Target, a Corynebacterium polyketide cyclase/dehydrase: MSFKTENSAAVTIHAGERAILGVVTDLERLPSWNPAFSFVSPPRADGSHALTVQKVLNGTIVAAASETSTGHVVDFEIDIPGLREHSSFLLESQLDGTTRVTHRIRQAGTLSAVIGQREAALVPGKRLARLARFLETES

Starting nanobody (VHH): QWQLVESGGGLVQAGGSLRLSCTASGFTFSAFIMGWYRQTAGNEREWVAFINRNGITAYADSVKGRFTISRDNAKNTVYLQMNSLKPEDTAVYYCAAFSLLKDEFSWGQGTPVTVSS

Predicted starting complex, target first:
């Protein structure tokens, strides 16, 4: 039996679209802003990366960016034991120089059932908050 | 502050059974997803089974039908019943706890299991 969830959230990030696109497409930097991902390898020949989630779940991640009529979308495929995720960040520049970011996550598999709908529903907002904090923090 | 203590490992002949236990202290056990992993020499740790606070489970394909994970929240204990053991099940077995809400995880120290042919 395959358990499936689909959840989304949106936030306005006080950073330009190009800066956000650079962060979300740089998969090796993913652990720097989202500590749930503990390791991402350099890219393999096929463009995928080795991935470790929560220091315990090894798998793969691949991302692809494309233009839309309103900005950019970055699509992710994450595959770890018991869970396949298809997710996206939709980036839409605002007139004031900020970016509206919508994150949608679709998950399926036996681990998705273990996580459950309540906890899965919180993930998009949590990832967006982490991304915003990283992009809005200057050194 | 967190402790996970495994027990029940040992030497067993192929076709035999073992029951592993893992007792947790220093945290709210009922809020965590509990799991078992294993590691053979020269390899990365391999996921075996997960169980959430409501008793929903997931298993690696290599152990489905042979292993059963269960939990007793009143005793802060998770179990792994391993039946029909094969020599390829030989590994150090680790208890793990994690929470997506708290962004926390912990490992036990491991309990060795050897399955002789």
């Amino acid at each position: 039996m395959s358990f499936k969830t689909e959840n989304s959230a949106a936030v306005t990030i006080h950073a330009g679209e190009r800066a956000i696109l650079g962060v979300v497409t740089d998969l090796e930097r993913l652990p720097s802003w989202n500590p749930a991902f503990s390791f991402v390898s350099p890219p393999r020949a096929d463009g995928s990366h080795a991935l470790t989630v929560q220091k315990v779940l090894n798998g793969t991640i691949v991302a692809a960016a494309s233009e839309t009529s309103t900005g950019h979308v970055v699509d992710f495929e994450i595959d770890i034991p018991g869970l396949r995720e298809h997710s996206s960040f939709l980036l839409e520049s605002q007139l004031d120089g900020t970016t509206r970011v919508t994150h949608r996550i679709r998950q399926a598999g036996t681990l998705s059932a273990v996580i459950g709908q309540r906890e899965a529903a919180l993930v998009p907002g949590k990832r967006l908050a982490r991304l915003a904090r990283f992009l809005e923090t200057e050194s | 502050q967190w402790q996970l203590v495994e027990s029940g490992g040992g030497l067993v002949q192929a076709g035999g059974s073992l029951r592993l236990s893992c007792t947790a202290s220093g945290f709210t056990f009922s809020a965590f997803i509990m799991g078992w992993y294993r590691q053979t020499a020269g390899n990365e740790r391999e996921w075996v089974a997960f169980i959430n606070r409501n008793g929903i489970t997931a298993y690696a394909d290599s152990v489905k039908g042979r292993f059963t994970i269960s939990r007793d929240n009143a005793k802060n204990t998770v179990y792994l019943q391993m039946n029909s053991l094969k020599p390829e099940d030989t590994a150090v077995y680790y208890c793990a706890a994690f929470s997506l809400l708290k962004d926390e995880f912990s490992w036990g120290q491991g309990t060795p299991v050897t399955v002789s042919s």

The target site combined a hydrophobic patch (Val56, Leu57, Pro81, Leu111, Val114, Ile115) with charged helical residues (Glu119, Lys126, Arg130) and the polar Gln54, Lys55 and Asn58. The nanobody met it with all three CDRs and part of its framework. Numbering is sequential along each chain, not an antibody scheme.

All structures and binding effects described here were computed, not measured. Each candidate was made from the baseline, the best design so far, and compared with it.

## Candidate 1: S30R

Binder Ser30, in CDR1, had no steady contact with the target. S30R was predicted to be tolerated, and the baseline stayed. Arg30 found no partner either, which probably explains the indifference, although binder Leu100 gained packing against target Gln54.

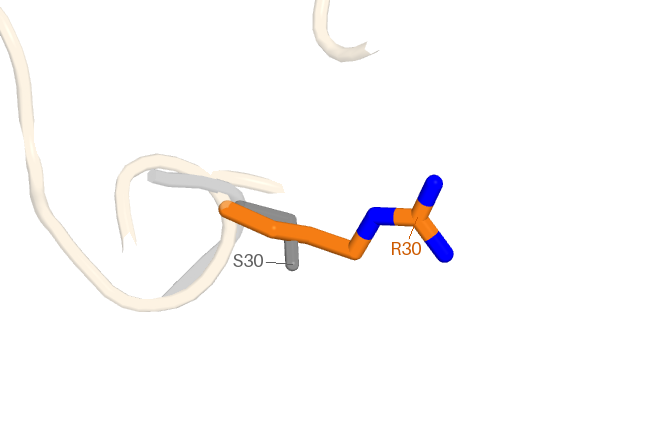
S30R, with no target residue near enough to draw; close-ups show old side chains in gray, new ones in orange and target residues in blue. The close-ups each come from a single predicted structure, whose polar contacts are dashed; the text follows the consensus of the predictions, so the two can differ.

## Candidate 2: N52Y, I56V, A58L

In CDR2, Asn52 lay against target Val114 and hydrogen-bonded to its backbone, Ile56 contacted target Ala113 and Val114, and Ala58 met target Thr110. The candidate was predicted to bind far worse and was dropped. It could not be placed reliably on the target. The bulkier tyrosine and leucine may have crowded the helix, but no mutation was tested alone.

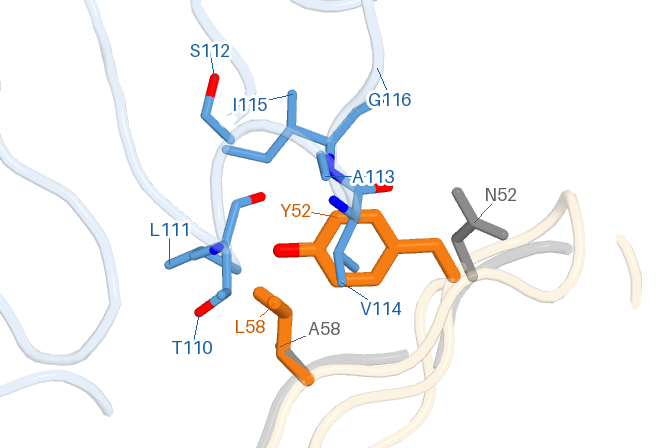
N52Y and A58L overlaid on the baseline pose, beside target Thr110 to Gly116.

## Candidate 3: F105I

Phe105 in CDR3 rested against target Gln54 and Lys55. Predicted binding was essentially unchanged, so the baseline stood. Ile105 only grazed target Gln54 and Val56, and binder Leu101 lost its packing with target Glu119, suggesting that the ring's contacts contributed little.

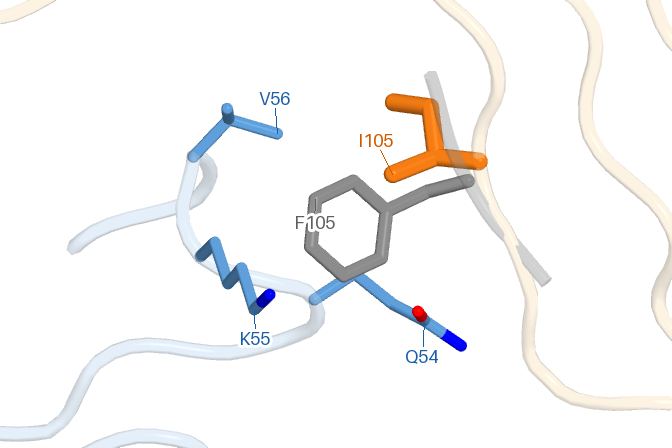
F105I with target Gln54, Lys55 and Val56.

## Candidate 4: L101F

CDR3's Leu101 contacted target Glu119 and Leu122. Phenylalanine was predicted to be neutral and was not kept. Phe101 retained the Leu122 contact and made a backbone hydrogen bond to target Lys126, while binder Leu100 gained packing with target Gln54. Extra bulk apparently offered no net benefit.

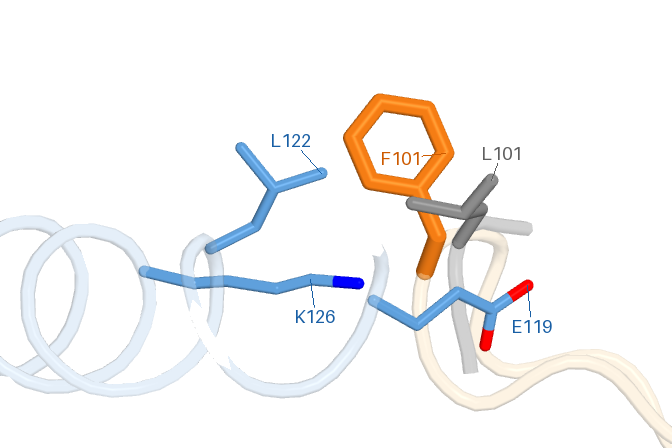
L101F with target Glu119, Leu122 and Lys126.

## Candidate 5: L100I, E104L

In CDR3, Leu100 lay against target Ile115 and hydrogen-bonded through its backbone to target Lys126, while Glu104 just brushed target Gln54. The pair was predicted to be advantageous and entered the baseline.

Ile100 kept the hydrogen bond without the Ile115 packing, Leu104 still only brushed Gln54, and binder Phe105 loosened its contact with Gln54. These contacts do not explain the gain, and neither mutation can be credited alone.

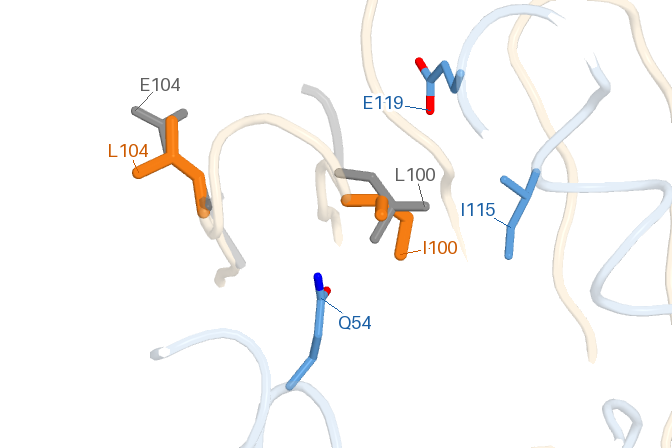
L100I and E104L with target Gln54, Ile115 and Glu119.

## Candidate 6: F50I, S99D, F105Y

Phe50 in CDR2 sat against target Leu57, Leu111 and Val114; Ser99 and Phe105 in CDR3 lightly touched target Gln54. Predicted to bind worse, this candidate was set aside.

Ile50 reached only Leu111 and Val114, and binder Trp47 also lost Leu57. Asp99 remained marginal, Tyr105 packed against and hydrogen-bonded to target Lys55, and binder Ile100 gained a backbone bond to Gln54. Poorer coverage of the hydrophobic patch may have outweighed the new polar contacts.

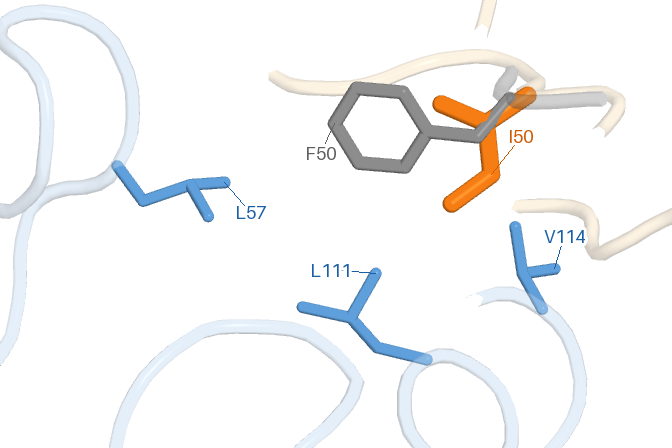
F50I with target Leu57, Leu111 and Val114.

## Candidate 7: S30R, F32Y, F98I

Ser30 and Phe32 in CDR1 and Phe98 in CDR3 all lacked stable target contacts. The candidate was predicted to bind better and became the baseline.

The new side chains made no lasting contacts either, but framework Arg45 gained a backbone hydrogen bond to target Asn58. An indirect effect on loop shape is plausible. S30R alone had been neutral, which points tentatively to the other mutations or to the combination.

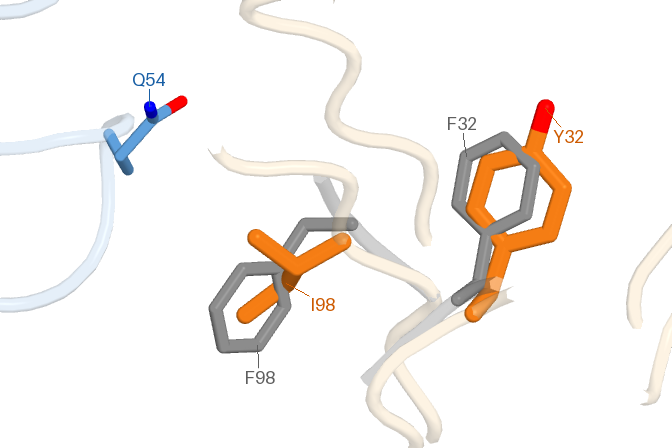
F98I and F32Y with target Gln54.

## Candidate 8: F50Y, I100V

Binder Phe50 covered target Leu57, Leu111 and Val114, and the backbone of binder Ile100 bonded to target Lys126. Together the mutations were predicted to be damaging and were discarded.

Val100 kept its bond, but Tyr50 lost Leu57. Binder Arg45 and Phe105 also lost their respective contacts with target Asn58 and Lys55. A hydroxyl may suit the nonpolar patch poorly, though the smaller valine could also be responsible.

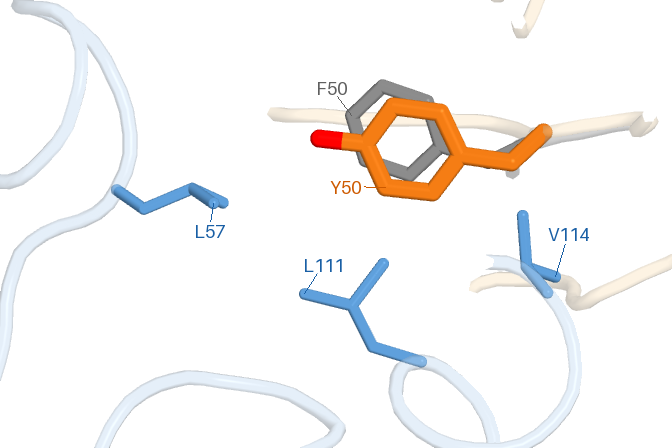
F50Y with target Leu57, Leu111 and Val114.

## Candidate 9: I33L, L104V

Ile33 in CDR1 contacted target Val114, and Leu104 in CDR3 skimmed target Gln54. The prediction was for worse binding, leaving the baseline in place. Leu33 still met Val114, whereas Val104 had no steady partner. Altered branching may have disturbed the fit, but the contacts give little explanation.

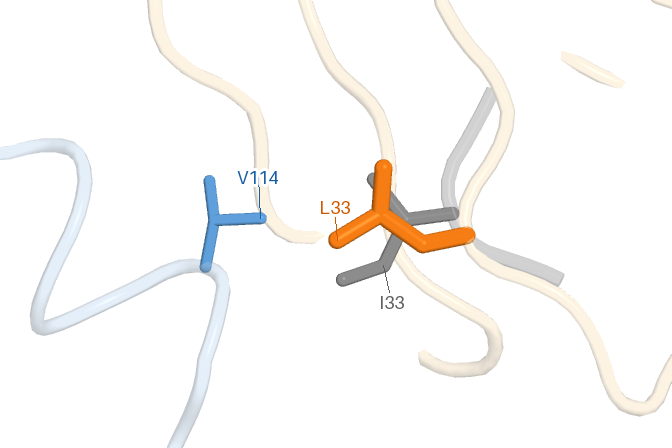
I33L with target Val114.

## Candidate 10: F50S, N52H, I100Y

Binder Phe50 and Asn52 engaged the target patch around Val114, while binder Ile100 made its backbone bond to target Lys126. This set was predicted to be severely damaging and was not retained. No dependable pose emerged. Serine would remove much of a hydrophobic surface, and histidine and tyrosine might fit poorly, but their effects could not be separated.

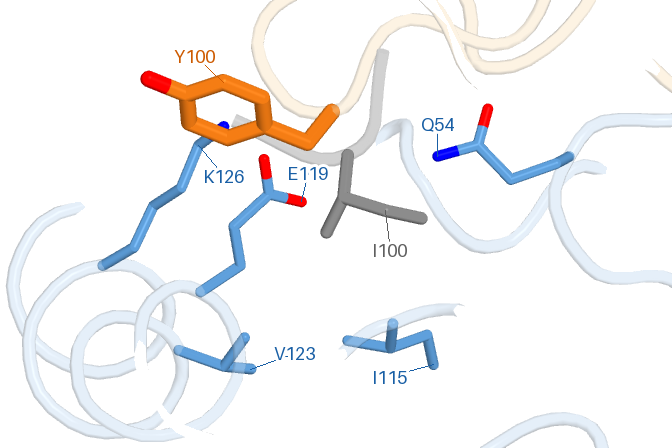
I100Y overlaid on the baseline pose, with target Gln54, Ile115, Glu119, Val123 and Lys126.

## Candidate 11: I33L, I100E, F105D

Binder Ile33 touched target Val114, Ile100 bonded to target Lys126, and Phe105 lay against target Lys55 and Val56. The candidate was predicted to bind far worse and was rejected. Its placement was too uncertain to assign contacts. Carboxylates are costly to bury, and Glu100 may also have been repelled by target Glu119.

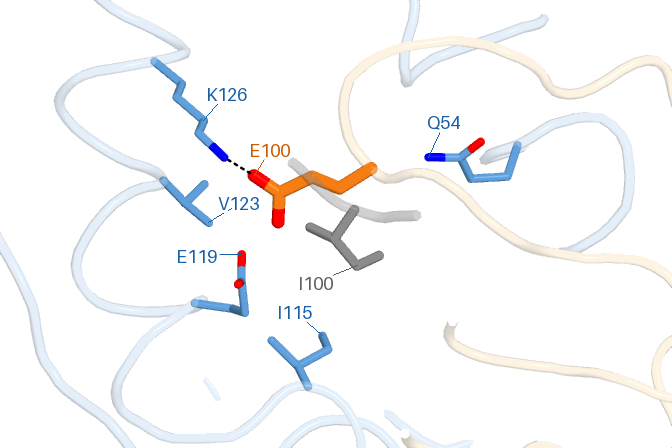
I100E with target Gln54, Ile115, Glu119, Val123 and Lys126.

## Candidate 12: I100Q

Binder Ile100 held target Lys126 through a backbone hydrogen bond. Glutamine was predicted to be damaging, so isoleucine stayed. The Gln100 backbone bonded to target Glu119 instead, and binder Arg45 lost its bond to target Asn58. With target Ile115 and Val123 nearby, this position probably suits a nonpolar side chain.

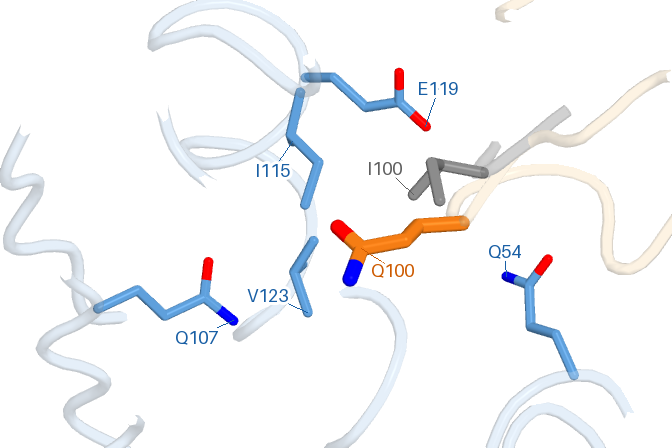
I100Q with target Gln54, Gln107, Ile115, Glu119 and Val123.

## Candidate 13: I33M, D103E, L104Q

Asp103 in CDR3 formed salt bridges with target Lys126 and Arg130. Binder Ile33 met target Val114, and binder Leu104 grazed target Gln54. Much worse binding was predicted, and the baseline was unchanged. The complex could not be modelled with confidence. The longer glutamate may have misaligned the salt bridges despite keeping the charge, though the other mutations could matter as much.

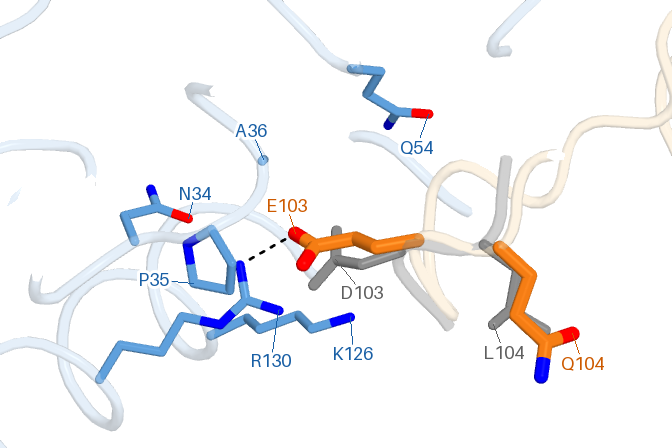
D103E and L104Q with target Asn34 to Ala36, Gln54, Lys126 and Arg130.

## Candidate 14: I56T, I100L, L101A

Binder Ile56 contacted target Ala113, and binder Leu101 contacted target Glu119 and Leu122. The backbones of Ile100 and Leu101 both bonded to target Lys126. The combination was predicted to be strongly damaging and was dropped.

Thr56 only brushed target Ala113 and Val114. Leu100 met target Ile115, Ala101 lay against Glu119, and both backbones bonded to Glu119, with Ala101 also holding Lys126. Binder Arg45 lost target Asn58, and binder Phe50 lost target Leu57. Weaker hydrophobic packing by CDR2 may have contributed.

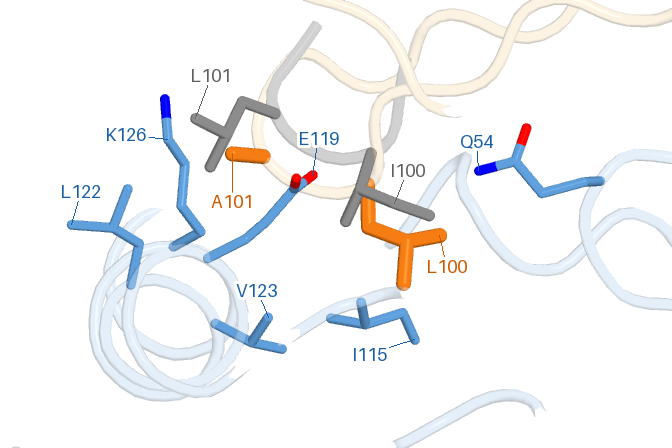
I100L and L101A with target Gln54, Ile115, Glu119, Leu122, Val123 and Lys126.

## Candidate 15: L101A

Binder Leu101 rested against target Glu119 and Leu122, its backbone bonded to target Lys126. With alanine there, the candidate was predicted to bind better and became the baseline.

Ala101 gave up the packing but made backbone hydrogen bonds to Glu119 and Lys126. Binder Ile100 switched its backbone bond from Lys126 to Glu119, and binder Phe50 lost target Leu57 and Leu111. A small side chain may let CDR3's backbone approach the helix more closely. Candidate 14's loss therefore probably arose from I56T, I100L or the combination.

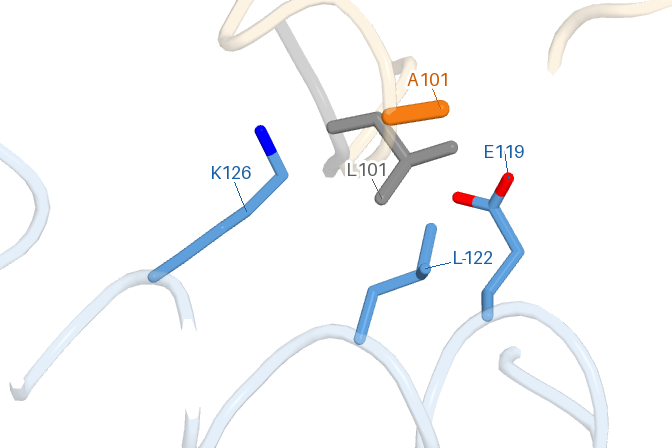
L101A with target Glu119, Leu122 and Lys126.

## The final design

Candidate 15 was the best overall: QWQLVESGGGLVQAGGSLRLSCTASGFTFRAYIMGWYRQTAGNEREWVAFINRNGITAYADSVKGRFTISRDNAKNTVYLQMNSLKPEDTAVYYCAAISIAKDLFSWGQGTPVTVSS

It carried S30R, F32Y, F98I, L100I, L101A and E104L. It was predicted to bind far better than the start, with moderate confidence in the modelled interface.

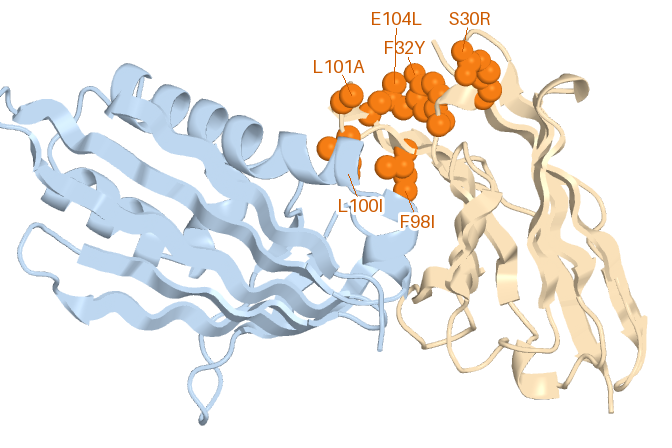
The final complex, with the target in pale blue, the binder in pale orange and the mutated side chains as orange spheres.

## What this target wants

The predictions favored nonpolar cover for the hydrophobic patch: binder Ile33 on target Val114, Tyr37 on Val56, Trp47 on Leu57, Pro81 and Leu111, Ile56 on Ala113, and a small Ala58 on Thr110 and Leu111. Binder Asn52 and Trp47 added hydrogen bonds to the target backbone. Phenylalanine remained preferred at binder position 50, although its packing had receded in the final model.

At the charged helix, they favored a CDR3 with isoleucine at 100, a small residue at 101 and aspartate at 103, giving backbone bonds to target Glu119 and Lys126 and salt bridges to Lys126 and Arg130. Binder positions 30 and 105 tolerated arginine and isoleucine respectively, and residues outside the interface helped as a group.

The predictions argued against a polar side chain at binder position 100. They also disfavored sets that enlarged 52 and 58, replaced Ile33 or Phe50, made 56 polar or lengthened Asp103, though those mutations were only tested alongside others.